The target is the type IV secretion system putative lipoprotein virB7.

Target sequence: MKKIFLLAAVALVALSGCNAPKDGYELVWADEFEQDGAPNPENWTYELMRKGQVNNEEQEYVESLDNAWVEDGILHIKAIKDGDRITSARLISQGKQSWTYGRVEARLKVPAGLGVWPAFWMLPNKSQYGGWPRCGEIDIMEFVGYQPTTIHGTIHTGKYNHMIGTQKGTNTQVPTCTEDYHIYTLDWTPENITISVDGNAYFSFDNDGAGDPGTWPFDQPFYIIMNVAFGGGWGGAEGVDYNVLPAEMLVDWVRVYQKTAE

Starting nanobody, numbered sequentially along the chain: QVQLVETGGGLVQAGGSLRLSCATSGFILRLYIAGWYRQAPGKERELVASIDPDGNTYYADSVKGRFTISRDNAKNTISLEMNSLKPDDTAVYYCNIRVMRETEPLNWGQGTQVTVSS

This is the structural model for those sequences.
Amino acid sequence: MKKIFLLAAVALVALSGCNAPKDGYELVWADEFEQDGAPNPENWTYELMRKGQVNNEEQEYVESLDNAWVEDGILHIKAIKDGDRITSARLISQGKQSWTYGRVEARLKVPAGLGVWPAFWMLPNKSQYGGWPRCGEIDIMEFVGYQPTTIHGTIHTGKYNHMIGTQKGTNTQVPTCTEDYHIYTLDWTPENITISVDGNAYFSFDNDGAGDPGTWPFDQPFYIIMNVAFGGGWGGAEGVDYNVLPAEMLVDWVRVYQKTAE
Amino acid sequence: QVQLVETGGGLVQAGGSLRLSCATSGFILRLYIAGWYRQAPGKERELVASIDPDGNTYYADSVKGRFTISRDNAKNTISLEMNSLKPDDTAVYYCNIRVMRETEPLNWGQGTQVTVSS
């Protein structure tokens, strides 16, 4: 009887302490990946894309448990070479889970290898401002295998995008990003976007206050995307090594926090 | 060896048309963002148009609706169709390539002169 009461008390305290963020943020959504099998269909859709549909990437994105599945509290997203065919997964929360403002973070480990291009990023759920890049893009984490210790954080807008080399972002060194889990965090307010790794902010982008969606389209709901690309215009910029496949990104959890109304 | 060579410049009357071509060699064109810049006398070089690997395009406001960028990855060419030309379009036109996610161009051509008479 004392053992049962002690376990219940510890579990209650641990749950309260683990899920209560600092700074007045409250947890509003999470996927802890606790149910083995397919990624939870209330949160995730497999987005289907043909080879080269975006960025001249070498994989196709398919709906298969070989390319994305949950096992032992971990989401696996895996690029696989089968003959000349490369398959992977792109999981999106569009139409299921989206947010305007908050702390959006994931604990994940990126794959190593020349040609891999894993990402954790966001697009608008239903754009009010037309198509890309005017609609906005928030890249919380991008990694390319030819830069094996470097993590990138970037935003794209109508005025700030890679078509014209004006995208806003920077990078940081995370020497163990392919060997250990790290926490990749977006802090997103009406006034600012800040991107951090393990609590260390390295990129900050202010709303200029002009009311121009061409510089700030981030006042609308965005959804989460997680994928592993291979090759393409950035991942393949220094060539690819097909022997690094299969390559997988491992995701321990994804969490979203928002401030309570004042 | 990476090379970009512009052709198709010349003298044209206002309201006329020209088609610029950029022959590329020594790299896989389809992987890069391709661009056309221009530089008028005494001015800084400015981006006129760009096209990424997905076919997304950008145009400067001064040329939007009049100019069209395209690429033929099989022929290793980048093109700029210029219609309804104005004297203000007079410049040396340069093609370039840039790695996606990088801000600096990797390589430039030598340029081709476009002169629009009134």

All structures and binding outcomes described here were computed rather than measured.

## Mutant 1: Glu102Ser

Glu102Ser, in the binder's CDR3, was predicted to be tolerated. The glutamate had only grazed target Tyr146, Gly165 and Gln167, and serine still brushed the latter two, while binder Asp52 gained a hydrogen bond to target His162. The glutamate apparently contributed little. The starting sequence remained the working design.

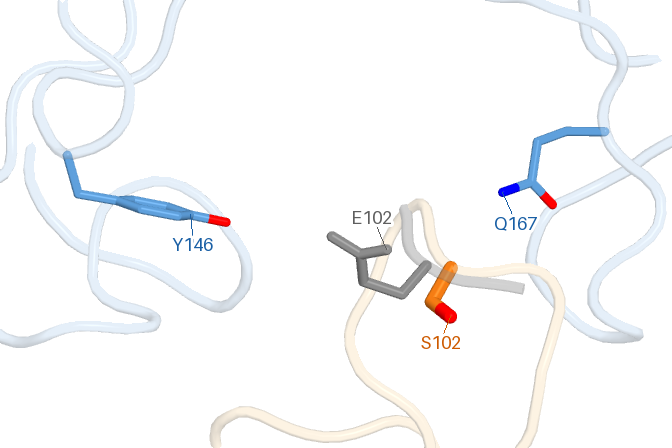
Glu102Ser near target Tyr146 and Gln167, with the old side chain gray, the new one orange and target residues blue. Throughout, dashed lines are the polar contacts of just the one model drawn; the text goes by what most predictions agree on, which may be fewer bonds.

## Mutant 2: Ser50Ile

The CDR2 change Ser50Ile ranked higher and entered the working design. Serine had hydrogen-bonded to the backbone of target Met163, whereas isoleucine packed against that residue. Hydrophobic contact with the methionine was probably worth more than the hydrogen bond, even though binder Pro53 lost its packing against target Asn55.

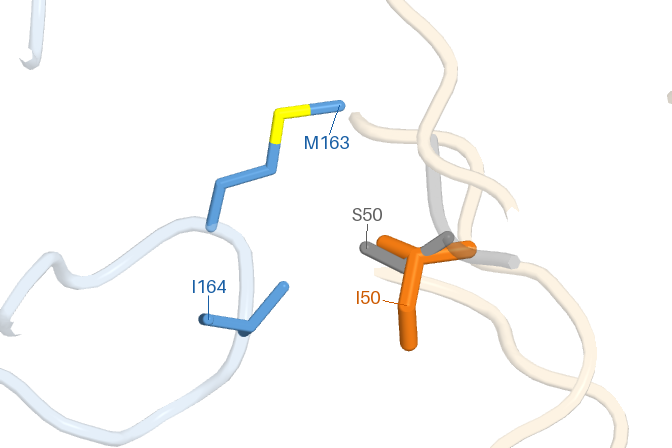
Ser50Ile beside target Met163 and Ile164.

## Mutant 3: Tyr58Arg

Tyr58Arg, also in CDR2, underperformed severely in silico and was discarded. The tyrosine had rested against target Ile164, and with arginine the nanobody could not be placed reliably. A flexible, charged side chain is plausibly a poor substitute for an aromatic ring on this nonpolar surface.

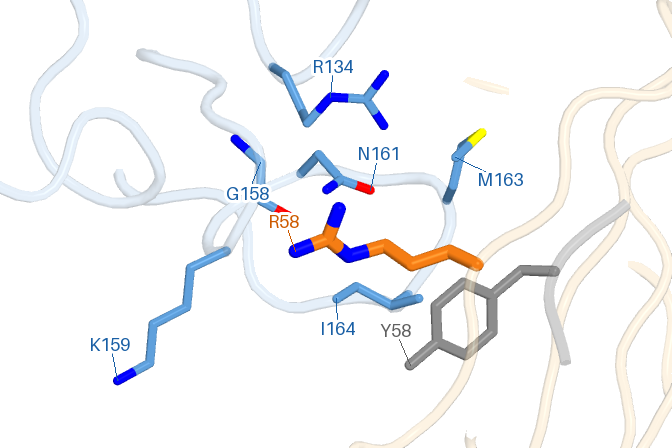
Tyr58Arg with target residues including Asn161, Met163 and Ile164.

## Mutant 4: Tyr58Glu and Arg101Val

Combining Tyr58Glu with Arg101Val in CDR3 ranked far lower than the working design. The pair removed the ring lying on target Ile164, along with an arginine that formed a salt bridge to target Glu142, hydrogen-bonded to His162 and Gln167, and leaned on Trp234. No dependable binding mode emerged. Either loss could have been responsible, and neither change was kept.

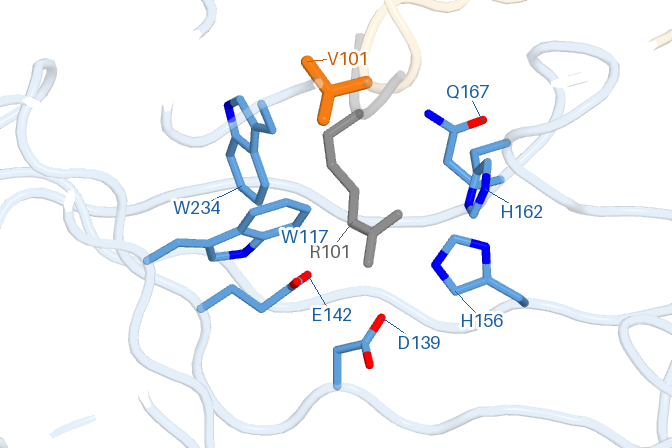
Arg101Val among target residues including Glu142, His162, Gln167 and Trp234.

## Mutant 5: Ile50Glu

Ile50Glu was predicted to be highly damaging, so isoleucine stayed. Its packing against target Met163 gave way to an uncertain complex. Pressing a carboxylate against methionine would strip away water with little in return, which fits the idea that this position prefers a hydrophobic residue.

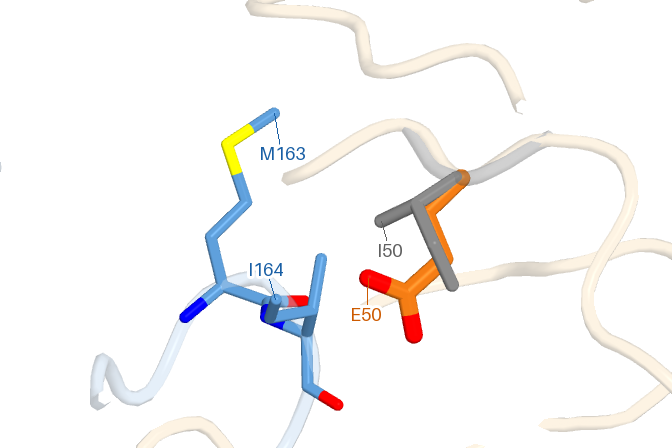
Ile50Glu, laid onto the earlier design's pose, beside target Met163 and Ile164.

## Mutant 6: Tyr32Lys and Asn56Ser

Tyr32Lys in CDR1 and Asn56Ser in CDR2 together ranked about level with the working design and were not adopted. Binder Tyr32 had only skimmed target Ala237, and lysine found no consistent partner. Serine reached target Met163 less well than asparagine had, while binder Arg101 gained packing against target Trp117. Neither replaced side chain seemed essential.

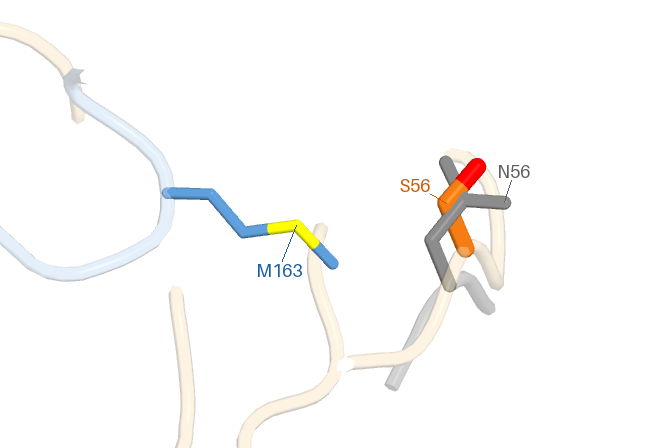
Asn56Ser next to target Met163.

## Mutant 7: Pro53Ile

With Pro53Ile in CDR2, the nanobody outperformed the working design in silico and replaced it. Proline had made only glancing contact with target Asn56, but isoleucine packed against both Asn55 and Asn56. The larger side chain probably filled space along this loop, since even polar residues offer surfaces to pack against.

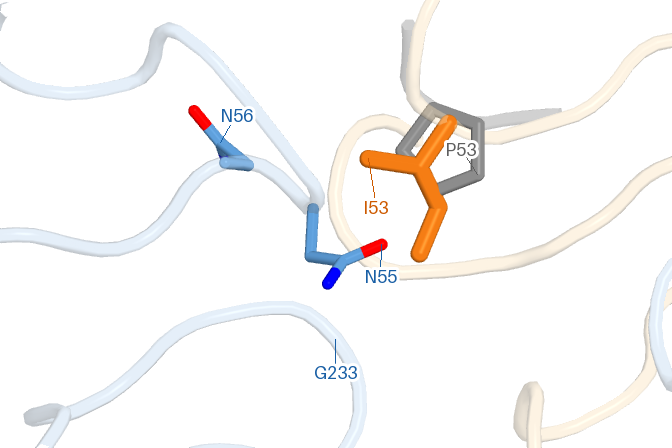
Pro53Ile with target Asn55, Asn56 and Gly233.

## Mutant 8: Met100Leu

Met100Leu in CDR3 was predicted to be tolerated, and the working design kept methionine. That residue nestled among target Asn55, Trp117, His162, Gly233 and Trp234, and leucine preserved all of these contacts except Gly233. A hydrophobic residue of similar size appeared sufficient for this largely aromatic site.

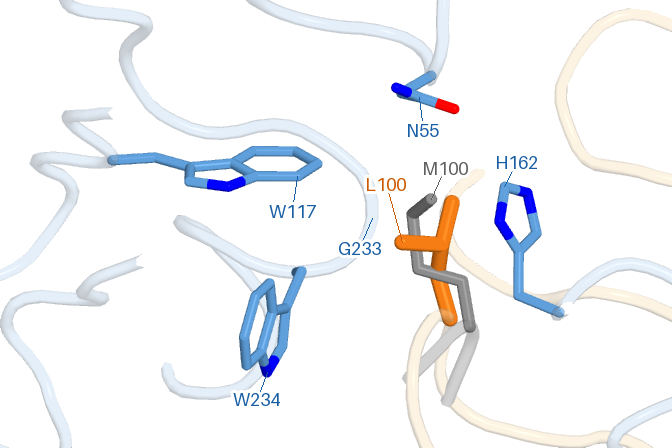
Met100Leu among target Asn55, Trp117, His162, Gly233 and Trp234.

## Mutant 9: Asn56Ser and Tyr58Leu

Asn56Ser paired with Tyr58Leu ranked lower and was dropped. Binder position 56 hardly reached target Met163 with either residue. Tyr58 had covered target Met163 and Ile164, whereas leucine met only Ile164. Elsewhere, binder Leu47 lost target Ile164 and binder Asp54 lost target Val54 and Asn55, although binder Asp52 gained a hydrogen bond to target His162. The missing ring is the likelier cause, given that Asn56Ser was tolerated in another pairing, but neither change was tested alone.

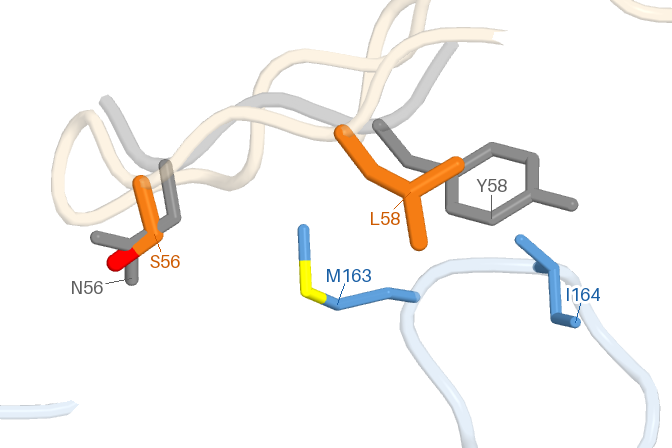
Tyr58Leu and Asn56Ser beside target Met163 and Ile164.

## Mutant 10: Arg30Phe and Ile50Val

Arg30Phe in CDR1, together with Ile50Val, left the ranking essentially unchanged, and neither was carried forward. Where arginine had grazed target Asn56, phenylalanine packed against it and hydrogen-bonded through its own backbone. Valine maintained the contact with target Met163. A smaller branched residue may therefore serve at position 50, though opposing effects could have cancelled.

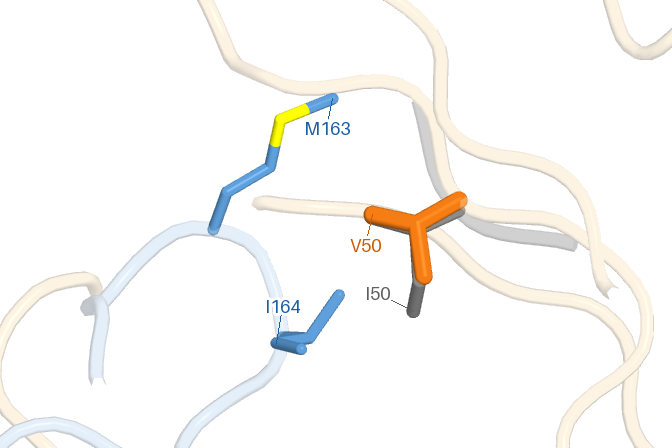
Ile50Val against target Met163 and Ile164.

## Mutant 11: Asp52Glu and Arg98Gln

The combination of Asp52Glu in CDR2 and Arg98Gln in CDR3 was predicted to be severely damaging and was set aside. Asp52 had lain against target Met163, while Arg98 hydrogen-bonded to the backbone of target His162 and Met163 and packed along Ile164 and Gly165. The mutant had no well-defined placement. Glutamine may have been too short to reach that backbone, but crowding by the longer glutamate could also have contributed.

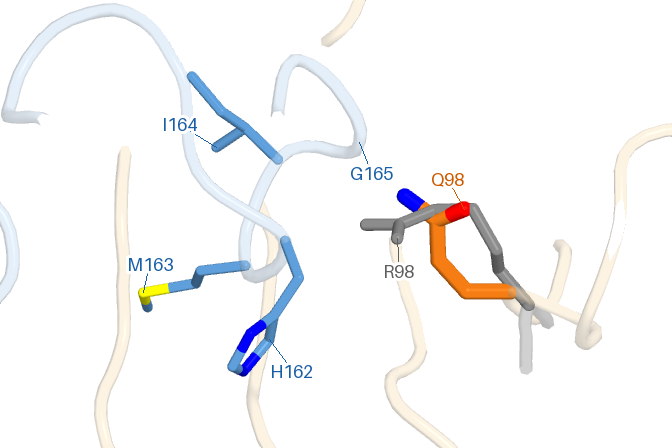
Arg98Gln, superimposed on the earlier design's pose, with target His162, Met163, Ile164 and Gly165.

## Mutant 12: Asp54Ile

Asp54Ile in CDR2 underperformed in silico, leaving the working design as it was. Aspartate had packed against target Val54 and hydrogen-bonded to the backbone of Asn55. Isoleucine, whose side chain cannot form that bond, merely brushed target Gly52, Gln53, Asn55 and Asn56. What suited neighboring binder position 53 apparently did not suit this one.

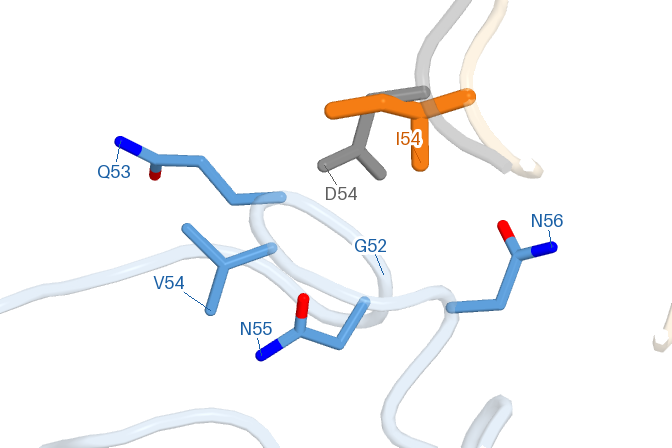
Asp54Ile along the target stretch from Gly52 to Asn56.

## Mutant 13: Asp54Gln

Asp54Gln ranked lower and was not retained. Glutamine preserved the aspartate's contacts with target Val54 and Asn55 and added hydrogen bonds to the backbone of Gln53 and Asn56. Binder Ile50 also gained packing against target Ile164, and the backbone of binder Ile53 bonded to target Asn56. These contacts do not explain the result; aspartate's charge or compactness may have mattered.

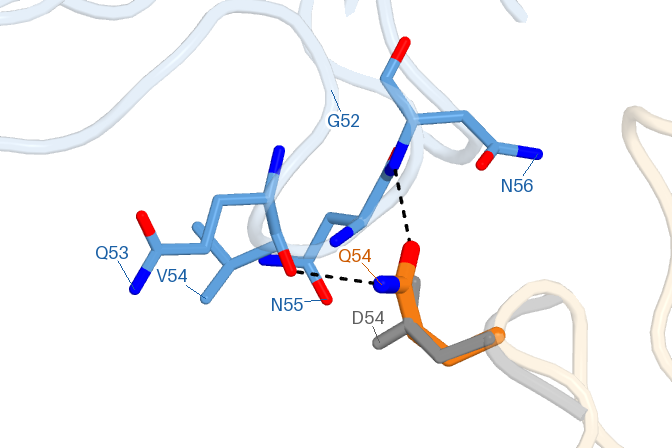
Asp54Gln with target Gly52, Gln53, Val54, Asn55 and Asn56.

## Mutant 14: Arg30Ser and Thr103Tyr

Arg30Ser in CDR1 and Thr103Tyr in CDR3 were jointly predicted to be advantageous, and both joined the working design. Serine replaced arginine's faint contact with target Asn56 with hydrogen bonds from its backbone and side chain. Threonine had sat against target Gly165, whereas tyrosine lay against Gln167 and hydrogen-bonded to its backbone. Both changes plausibly anchored their loops better, but their contributions could not be separated.

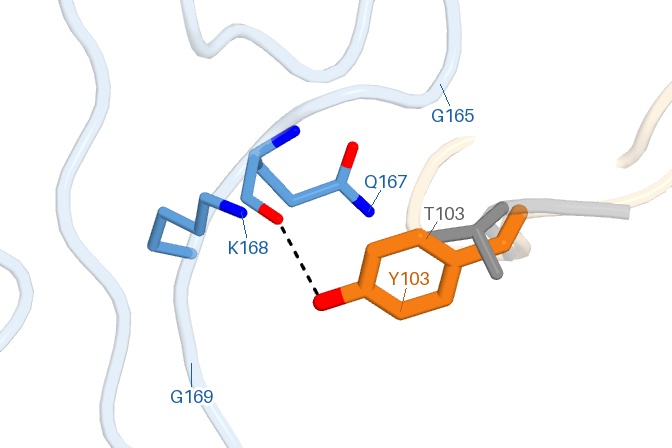
Thr103Tyr near target Gly165, Gln167, Lys168 and Gly169.

## Mutant 15: Asp54Thr

Asp54Thr ranked far lower, so aspartate stayed. Threonine packed against target Asn55 but lost the bond to its backbone and the contact with Val54. CDR1 loosened too: binder Ser30 lost a hydrogen bond to target Asn56, and binder Leu31 came away from target Asn56 and Gly232. New contacts from binder Ile53 to target Asn56, and from binder Arg101 to target His156 and His162, did not compensate. The aspartate may help seat both CDR1 and CDR2 on the target.

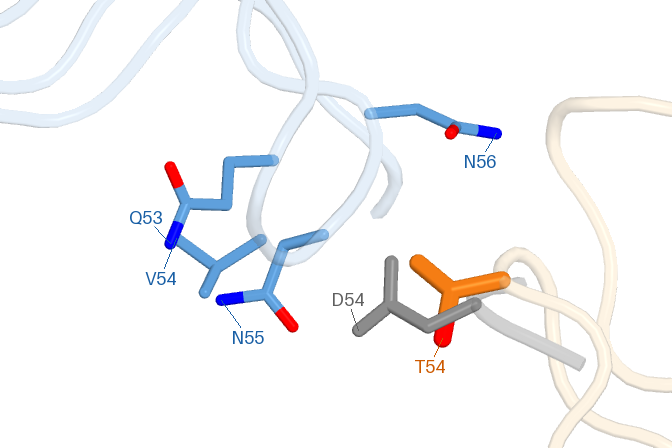
Asp54Thr beside target Gln53, Val54, Asn55 and Asn56.

## Mutant 16: Met100Leu

Met100Leu, repeated on the updated working design, ranked about the same and was not adopted. Leucine again kept methionine's contacts with target Asn55, Trp117, His162 and Trp234 while missing Gly233, suggesting that this glycine contact was dispensable.

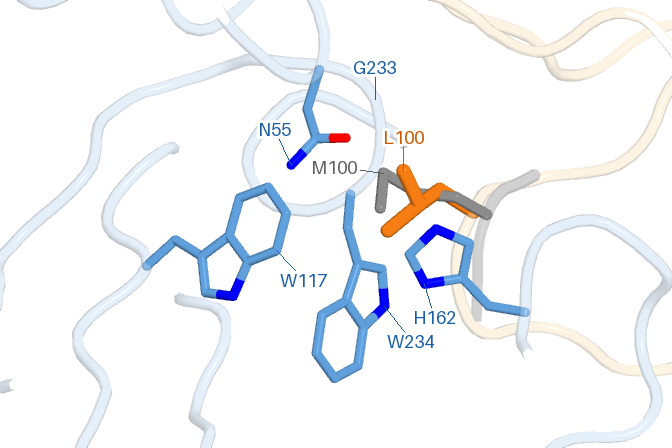
Met100Leu surrounded by target Asn55, Trp117, His162, Gly233 and Trp234.

## Mutant 17: Arg98Tyr

Arg98Tyr underperformed by a wide margin in silico and was rejected. Arginine had hydrogen-bonded to the backbone of target His162 and Met163, and with tyrosine no trustworthy complex was obtained. A rigid phenol probably could not reproduce the way a guanidinium group donates bonds to neighboring carbonyls. This single change also made the loss of Arg98 a plausible explanation for mutant 11.

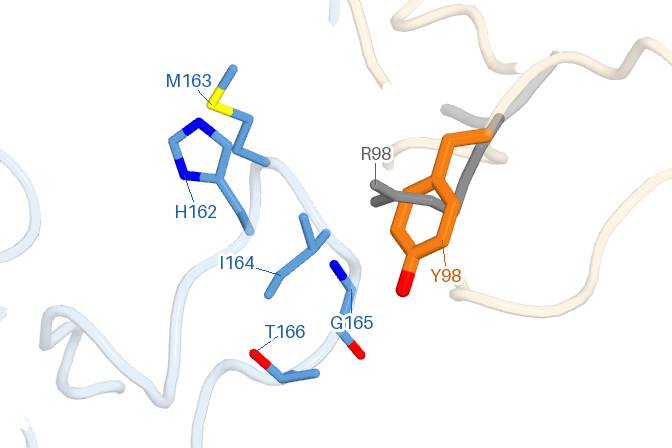
Arg98Tyr, laid onto the earlier design's pose, along target His162 to Thr166.

## The final design and what the predictions favor

The best design was mutant 14, which carried Arg30Ser, Ser50Ile, Pro53Ile and Thr103Tyr. It ranked far higher than the starting nanobody, and its interface was predicted with confidence.

Final sequence: QVQLVETGGGLVQAGGSLRLSCATSGFILSLYIAGWYRQAPGKERELVAIIDIDGNTYYADSVKGRFTISRDNAKNTISLEMNSLKPDDTAVYYCNIRVMREYEPLNWGQGTQVTVSS

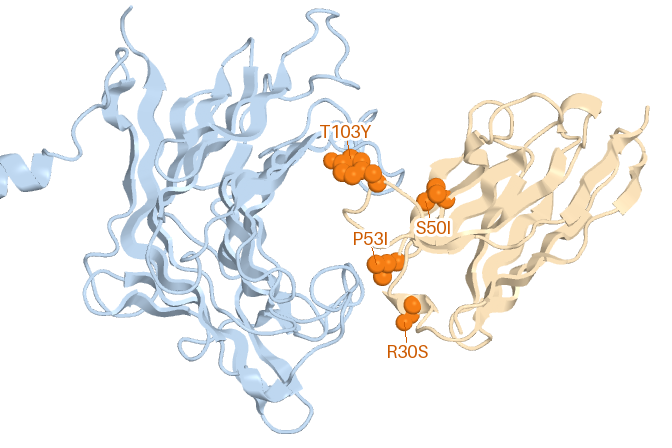
The whole final complex, with the target pale blue, the binder pale orange and side chains that differ from the start shown as orange spheres.

The predictions favor a binder that grips the target's His162 to Ile164 loop through both its side chains and its backbone. That means a branched hydrophobic residue at binder position 50 and tyrosine at 58, supported by Ile33 and Leu47, with arginine at 98 supplying the hydrogen bonds. Either methionine or leucine at 100 suits the site beside target Trp117 and Trp234. Binder Arg101 formed salt bridges with target Glu137, Asp139 and Glu142 in the final model and looks worth preserving, although it was never changed alone.

At the target's Val54 to Asn56 loop, the predictions favor isoleucine at binder position 53 for packing and aspartate at 54, which outranked every replacement tried. They also favor, as a pair, serine at 30 bonding to target Asn56 and tyrosine at 103 reaching target Gln167.

The changes to avoid, by these predictions, are introducing charge at binder positions 50 or 58 and replacing Arg98 or Asp54. Additional contacts alone, as Asp54Gln showed, do not guarantee better predicted binding.